Q: This site is mostly loops, with exposed backbone, several prolines and a few charges, set around hydrophobic strand residues. How does a binder cover the greasy parts while giving the polar ones hydrogen-bond partners? The target is a universal stress protein family protein from Solirubrobacter, and the binder is a nanobody, numbered sequentially along its chain.

Target sequence: MTSGLVLCAVDRSEAGHTVLDAAKATGGDVLMVHVANSLLDSEIPAFTADGETERIVEHGPTGVRLVQAAEARNASLVVLGTRAKRWSSVARYVAKRVSCPVLVVGPAADPAAEPITRPAFDRALIRTAPAPVLIAPSG

Starting nanobody: QVQLQESGGGLVQAGGSLRLSCAASGNTSSINEMGWYRQAPGKEREFVAAIFYGGYALYADSVKGRFTISRDNAKNTVYLQMNSLKPEDTAVYYCASNFGRYWGQGTQVTVSS

The predicted pose of the binder on its target:
Amino acid sequence: MTSGLVLCAVDRSEAGHTVLDAAKATGGDVLMVHVANSLLDSEIPAFTADGETERIVEHGPTGVRLVQAAEARNASLVVLGTRAKRWSSVARYVAKRVSCPVLVVGPAADPAAEPITRPAFDRALIRTAPAPVLIAPSG
Amino acid sequence: QVQLQESGGGLVQAGGSLRLSCAASGNTSSINEMGWYRQAPGKEREFVAAIFYGGYALYADSVKGRFTISRDNAKNTVYLQMNSLKPEDTAVYYCASNFGRYWGQGTQVTVSS
Repeated sequence: MTSGLVLCAVDRSEAGHTVLDAAKATGGDVLMVHVANSLLDSEIPAFTADGETERIVEHGPTGVRLVQAAEARNASLVVLGTRAKRWSSVARYVAKRVSCPVLVVGPAADPAAEPITRPAFDRALIRTAPAPVLIAPSG
Repeated sequence: QVQLQESGGGLVQAGGSLRLSCAASGNTSSINEMGWYRQAPGKEREFVAAIFYGGYALYADSVKGRFTISRDNAKNTVYLQMNSLKPEDTAVYYCASNFGRYWGQGTQVTVSS
């Protein structure tokens, strides 16, 4: 069995710190994924806090590319934040489509806290939760 | 650094029960989460259940209500109680920690109709 992979979705608006911190707190093997929506976005160096965590760049619609990356790499977990408004929709899209759990780091969450578990995407909880919310895969 | 050893797999009739065990050894203080995944022939590996050190558990929809994950912290062991087994549950079951940082060797569960 090959190692599982923790996909950590980052962009410039997230700065990368809180989402990457949550991914690292899992203790898994983390790969950062940046989804670029324009040529300028794809050419700007993405932030990385430690210089050691591998990063890849994908191009296209954020949710679609994150699902594709998770499937292509047989991810065991996808981690993303919802601090920026558009990421709430992306998180819901991804949570409904991937076959692994999704860890959502909301705006109030301590990224290192033990996650709160939920059977499905819960926008109201994610918005206010003091910890990341771990969502079961729906298939 | 962490070794995971599964046991308890086997052949069982539909409607029956099995209990899987996964004992962790090595640097067990690094374990934040332990869980179970399964893979049937010709299918992708899928999540089954996970449990965190604080005791919260998460289940895939397909097993909710039938499977129970639990942890014995003194033994560094996680259990999967599988009740009301169906032929669709037939798979190799893998114990994993830290979302797949460490994996066990797998144990076969076969549910006959």

A: Every structure and outcome here is computed, and nothing about binding has been measured. In the starting model, the nanobody's CDR2 loop lies against the target around Glu114, Thr117 and Leu134. CDR3 meets target residues including Gly4, Thread-adjacent Gly27 and Leu77, while the framework touches the target near both ends of its chain.

Q: What does Y59F, in CDR2, do?

A: It is predicted to be neutral. Tyr59 only grazes the target's Ala136, and Phe59 does the same, so the hydroxyl appears to matter little. Elsewhere, the binder's Trp103 trades a hydrogen bond to the backbone of target Thr2 for contact with target Gly4. The starting design remains the running best.

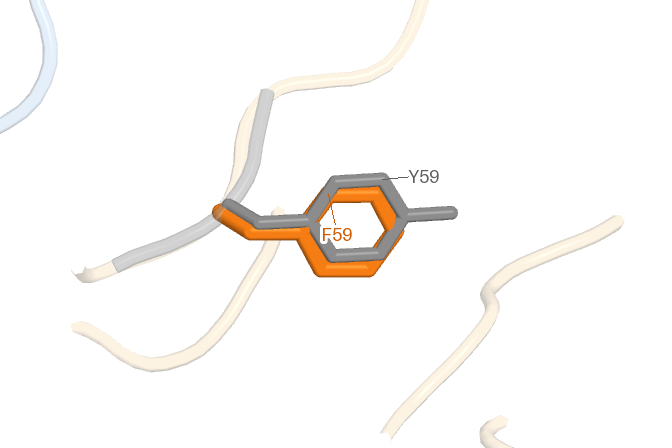
Y59F, with the old side chain gray and the new one orange; target residues, otherwise blue, are too distant to be drawn. Dashes in these pictures mark polar contacts in a single prediction; the text follows the consensus of the predictions, so the two can differ.

Q: And L58Y, one position earlier?

A: This mutant underperforms in silico and is dropped. Leu58 rests against the target's Pro101, Thr117, Leu134, Ile135 and Ala136, a largely nonpolar patch. With tyrosine there is no reliable pose, possibly because the rigid ring needs more room than the patch offers.

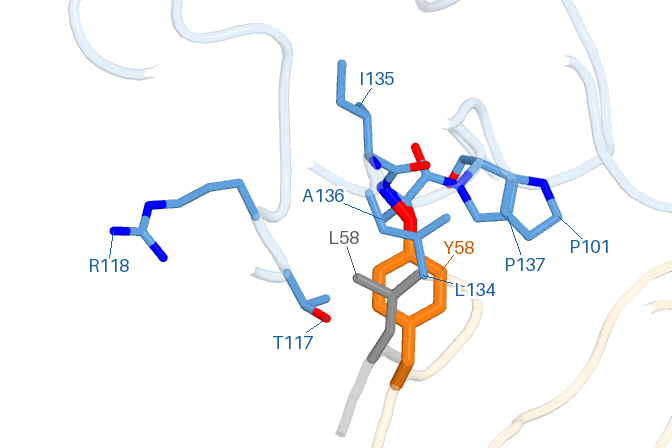
L58Y among target residues including Pro101, Thr117, Leu134 and Ala136.

Q: How about G100N with R101S, in CDR3?

A: The pair is predicted to be strongly deleterious. Gly100 forms a backbone-to-backbone hydrogen bond with target Gly4, while Arg101 lies on target Gly28 and makes a salt bridge with target Asp29. The mutant cannot be placed with confidence. Added bulk at 100 and lost charge at 101 are both plausible causes.

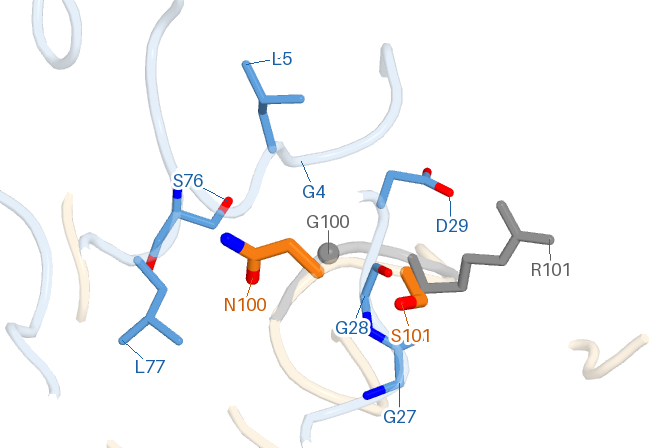
G100N and R101S laid onto the earlier pose, near target Gly4, Gly28 and Asp29.

Q: What happens when N32Y, in CDR1, is combined with G100T?

A: That mutant comes out far behind in the prediction. Asn32 hydrogen-bonds to the backbone of the target's Ala25 and Thr26, which a much longer tyrosine is unlikely to do in the same way. But Gly100 changes too, and with no dependable pose the blame cannot be divided.

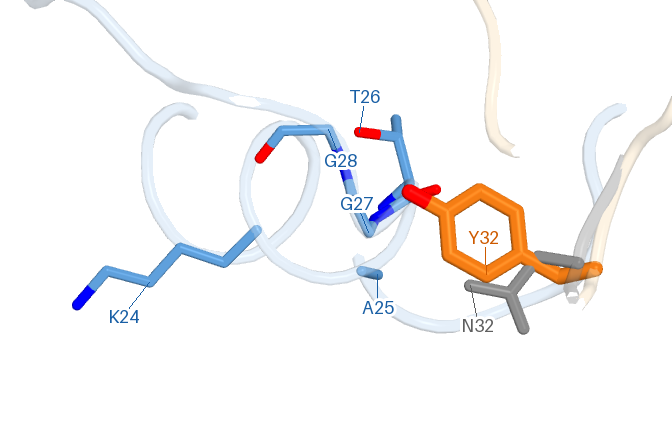
N32Y superimposed on the earlier pose, beside target Ala25, Thr26 and Gly27.

Q: And G100T alone?

A: It underperforms badly in silico, with no convincing bound arrangement. Glycine has no side chain and can adopt backbone angles that threonine resists, and either property may let the loop approach target Gly4 closely enough to hydrogen-bond. This mutation suffices for a large loss, so the effect of N32Y stays unknown.

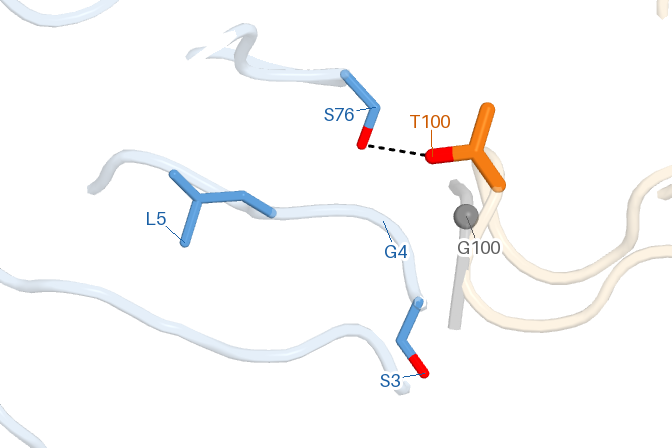
G100T beside the target's Ser3, Gly4, Leu5 and Ser76.

Q: What about replacing two glycines, with G54Y in CDR2 and G100Q?

A: Together they are predicted to be highly deleterious. Both glycines bond through their backbones, Gly54 to target Glu114 and Gly100 to target Gly4. Large side chains could obstruct either approach, but the modelled complex is too uncertain to show which suffers.

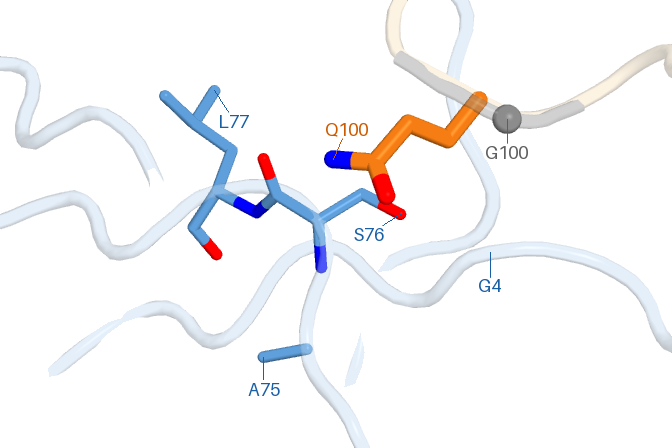
G100Q laid onto the earlier pose, with target Gly4, Ala75, Ser76 and Leu77.

Q: How does F52M with G100L fare?

A: It falls far behind the running best in the prediction, and its placement is unresolved. Phe52, in CDR2, covers the target's Glu114, Pro115, Thr117 and Leu134. Methionine is also hydrophobic but lacks the flat ring. That may cost something, although losing Gly100 could explain the result by itself.

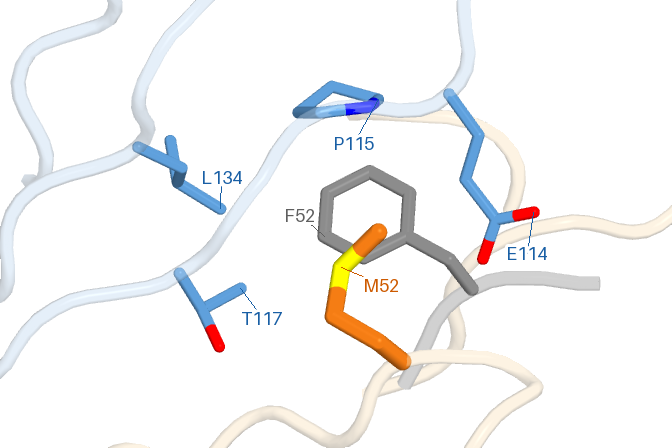
F52M against target Glu114, Pro115, Thr117 and Leu134.

Q: And G54A with L58Q, both in CDR2?

A: In silico, this mutant underperforms by a wide margin and yields no trustworthy pose. Glutamine brings a polar amide to the patch around target Leu134, where leucine offers only hydrocarbon. Alanine might also disturb the backbone bond from position 54 to target Glu114. Neither effect is isolated, and the starting design is still the running best.

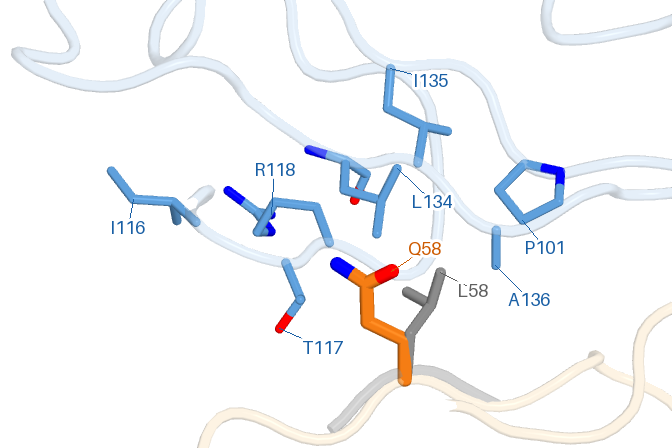
L58Q superimposed on the earlier pose, near target Pro101, Thr117, Leu134 and Ala136.

Q: What does L58V do?

A: It comes out ahead in the prediction and becomes the running best. Val58 keeps the contacts with target Thr117, Leu134 and Ala136, but no longer reaches Pro101 or Ile135. The contacts alone do not explain the gain. A compact, beta-branched hydrophobic residue may simply fit with less strain, which would agree with the tyrosine and glutamine results.

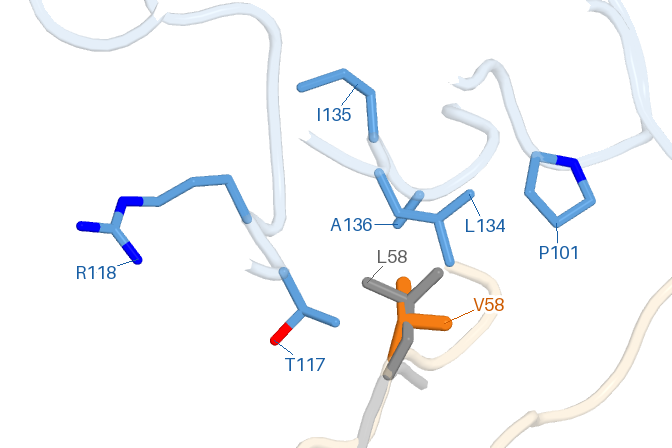
L58V with target Pro101, Thr117, Leu134, Ile135 and Ala136.

Q: With Val58 carried forward, what about F99L in CDR3?

A: It is predicted to be severely deleterious. Phe99 sits against the target's Thr26, Leu77 and Leu134, bridging a helix and strand residues. With leucine, no reliable complex emerges. Hydrophobicity alone seems insufficient here, and the ring's reach and flat face are probably needed.

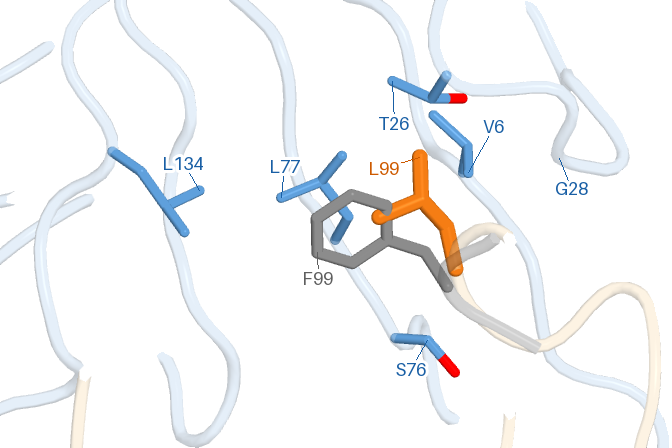
F99L laid onto the earlier pose, among target Val6, Thr26, Leu77 and Leu134.

Q: And a larger ring in CDR2, with F52W?

A: The mutant underperforms the running best in silico. Trp52 retains phenylalanine's contacts with target Glu114, Pro115 and Leu134 but loses Thr117. The bulkier indole may sit less snugly on this surface, and Phe52 stays.

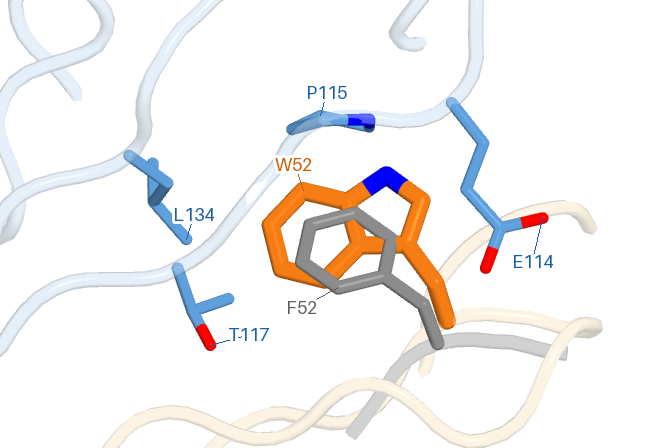
F52W beside the target's Glu114, Pro115, Thr117 and Leu134.

Q: What about two serines, from F52S and A57S?

A: They come out far behind in the prediction, leaving the pose uncertain. Ser52 lacks the ring that covers target Pro115 and Leu134, which is a likely cost. Ala57 bonds to target Thr117 through its backbone, as serine could in principle, but its share of the loss is unknown.

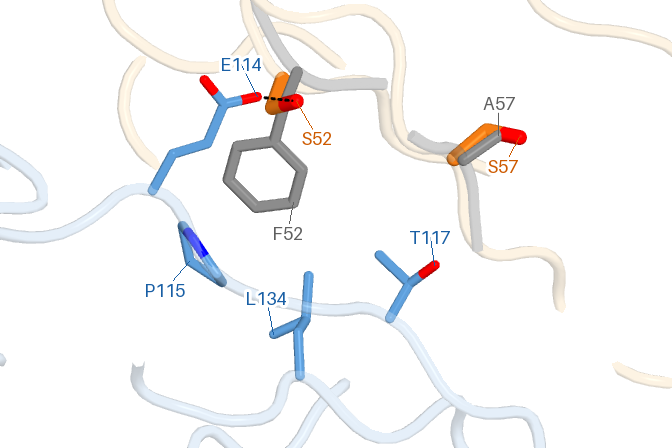
F52S and A57S near target Glu114, Pro115, Thr117 and Leu134.

Q: How does F99L behave alongside G100A?

A: This combination is predicted to be strongly deleterious, with no credible pose. It removes the ring lying on target Thr26, Leu77 and Leu134, and adds a methyl where the binder's backbone meets target Gly4. F99L already causes a large loss alone, so this says little about alanine beyond its failure to compensate.

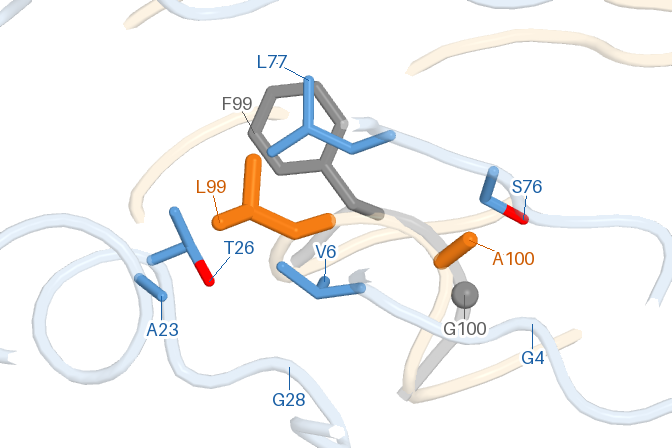
F99L and G100A superimposed on the earlier pose, near target Gly4, Thr26, Ser76 and Leu77.

Q: What about Y56N in CDR2 with N98L in CDR3?

A: The mutant outperforms the running best by a wide margin in silico, and both mutations are carried forward. Tyr56 only brushes the target's Glu114, Pro115 and Thr117, whereas Asn56 hydrogen-bonds to the backbone of Pro115. A short amide plausibly suits that exposed loop backbone. Leu98 touches target Gly27 just as Asn98 does, though with a nonpolar side chain that may be easier to bury. Because they arrive together, neither can be given the credit.

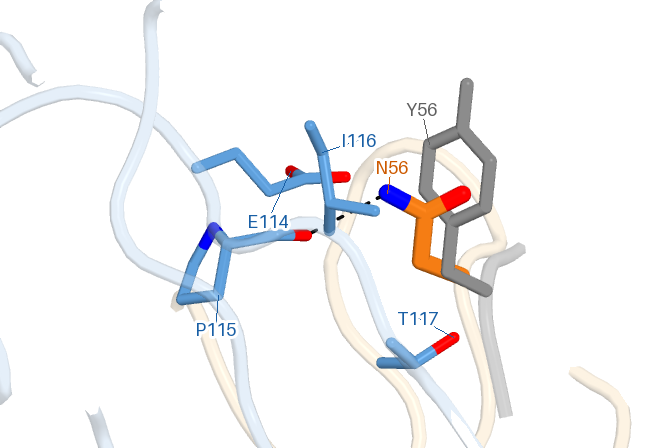
Y56N beside target Glu114, Pro115, Ile116 and Thr117.

Q: And F52W on this new background?

A: It again comes out behind in the prediction and is not kept. Trp52 still touches target Glu114, Pro115 and Leu134 while giving up Thr117. The binder's Asn56 gains a hydrogen bond to target Glu114, but that apparently does not make up for the altered fit.

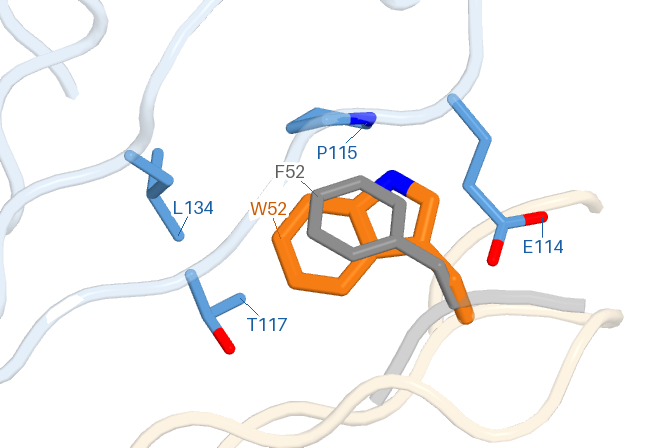
F52W with the target's Glu114, Pro115, Thr117 and Leu134.

Q: Which design is best overall?

A: The one carrying Y56N, L58V and N98L. It comes out far ahead of the start in the prediction, with a confidently modelled interface.

Final nanobody: QVQLQESGGGLVQAGGSLRLSCAASGNTSSINEMGWYRQAPGKEREFVAAIFYGGNAVYADSVKGRFTISRDNAKNTVYLQMNSLKPEDTAVYYCASLFGRYWGQGTQVTVSS

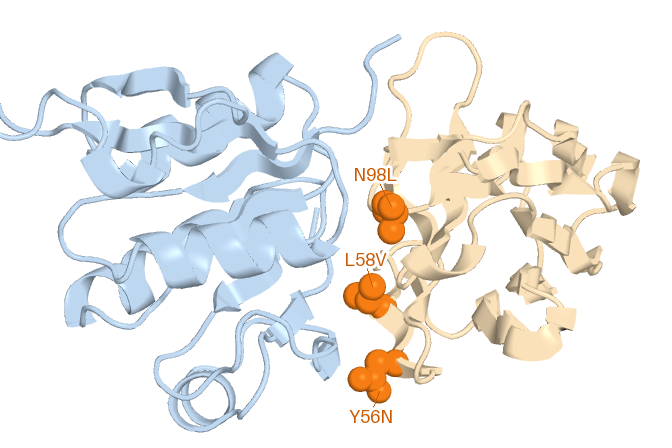
The whole final complex, with the target pale blue, the binder pale orange and side chains that differ from the start as orange spheres.

Q: So what does this target want from a binder?

A: The predictions favor phenylalanine at binder positions 52 and 99, the first over target Pro115 and Leu134, the second against target Thr26 and Leu77. They favor a compact hydrophobic valine at 58 and, as a pair, a short amide at 56 with leucine at 98. Polar contacts run largely through backbone groups, with binder positions 54, 56 and 57 bonding to target Glu114, Pro115 and Thr117 respectively. The framework's Arg45 and Phe47 add contacts, though no mutant tests them.

Glycine is also favored at 100. Its bond to target Gly4 is absent from the final model, but every mutant replacing it falls far behind, including threonine alone. The other things to avoid are tyrosine at 58, tryptophan at 52 and leucine at 99. Polar residues at 52 or 58 and side chains at 54 also look unfavorable, though that evidence comes only from paired mutations.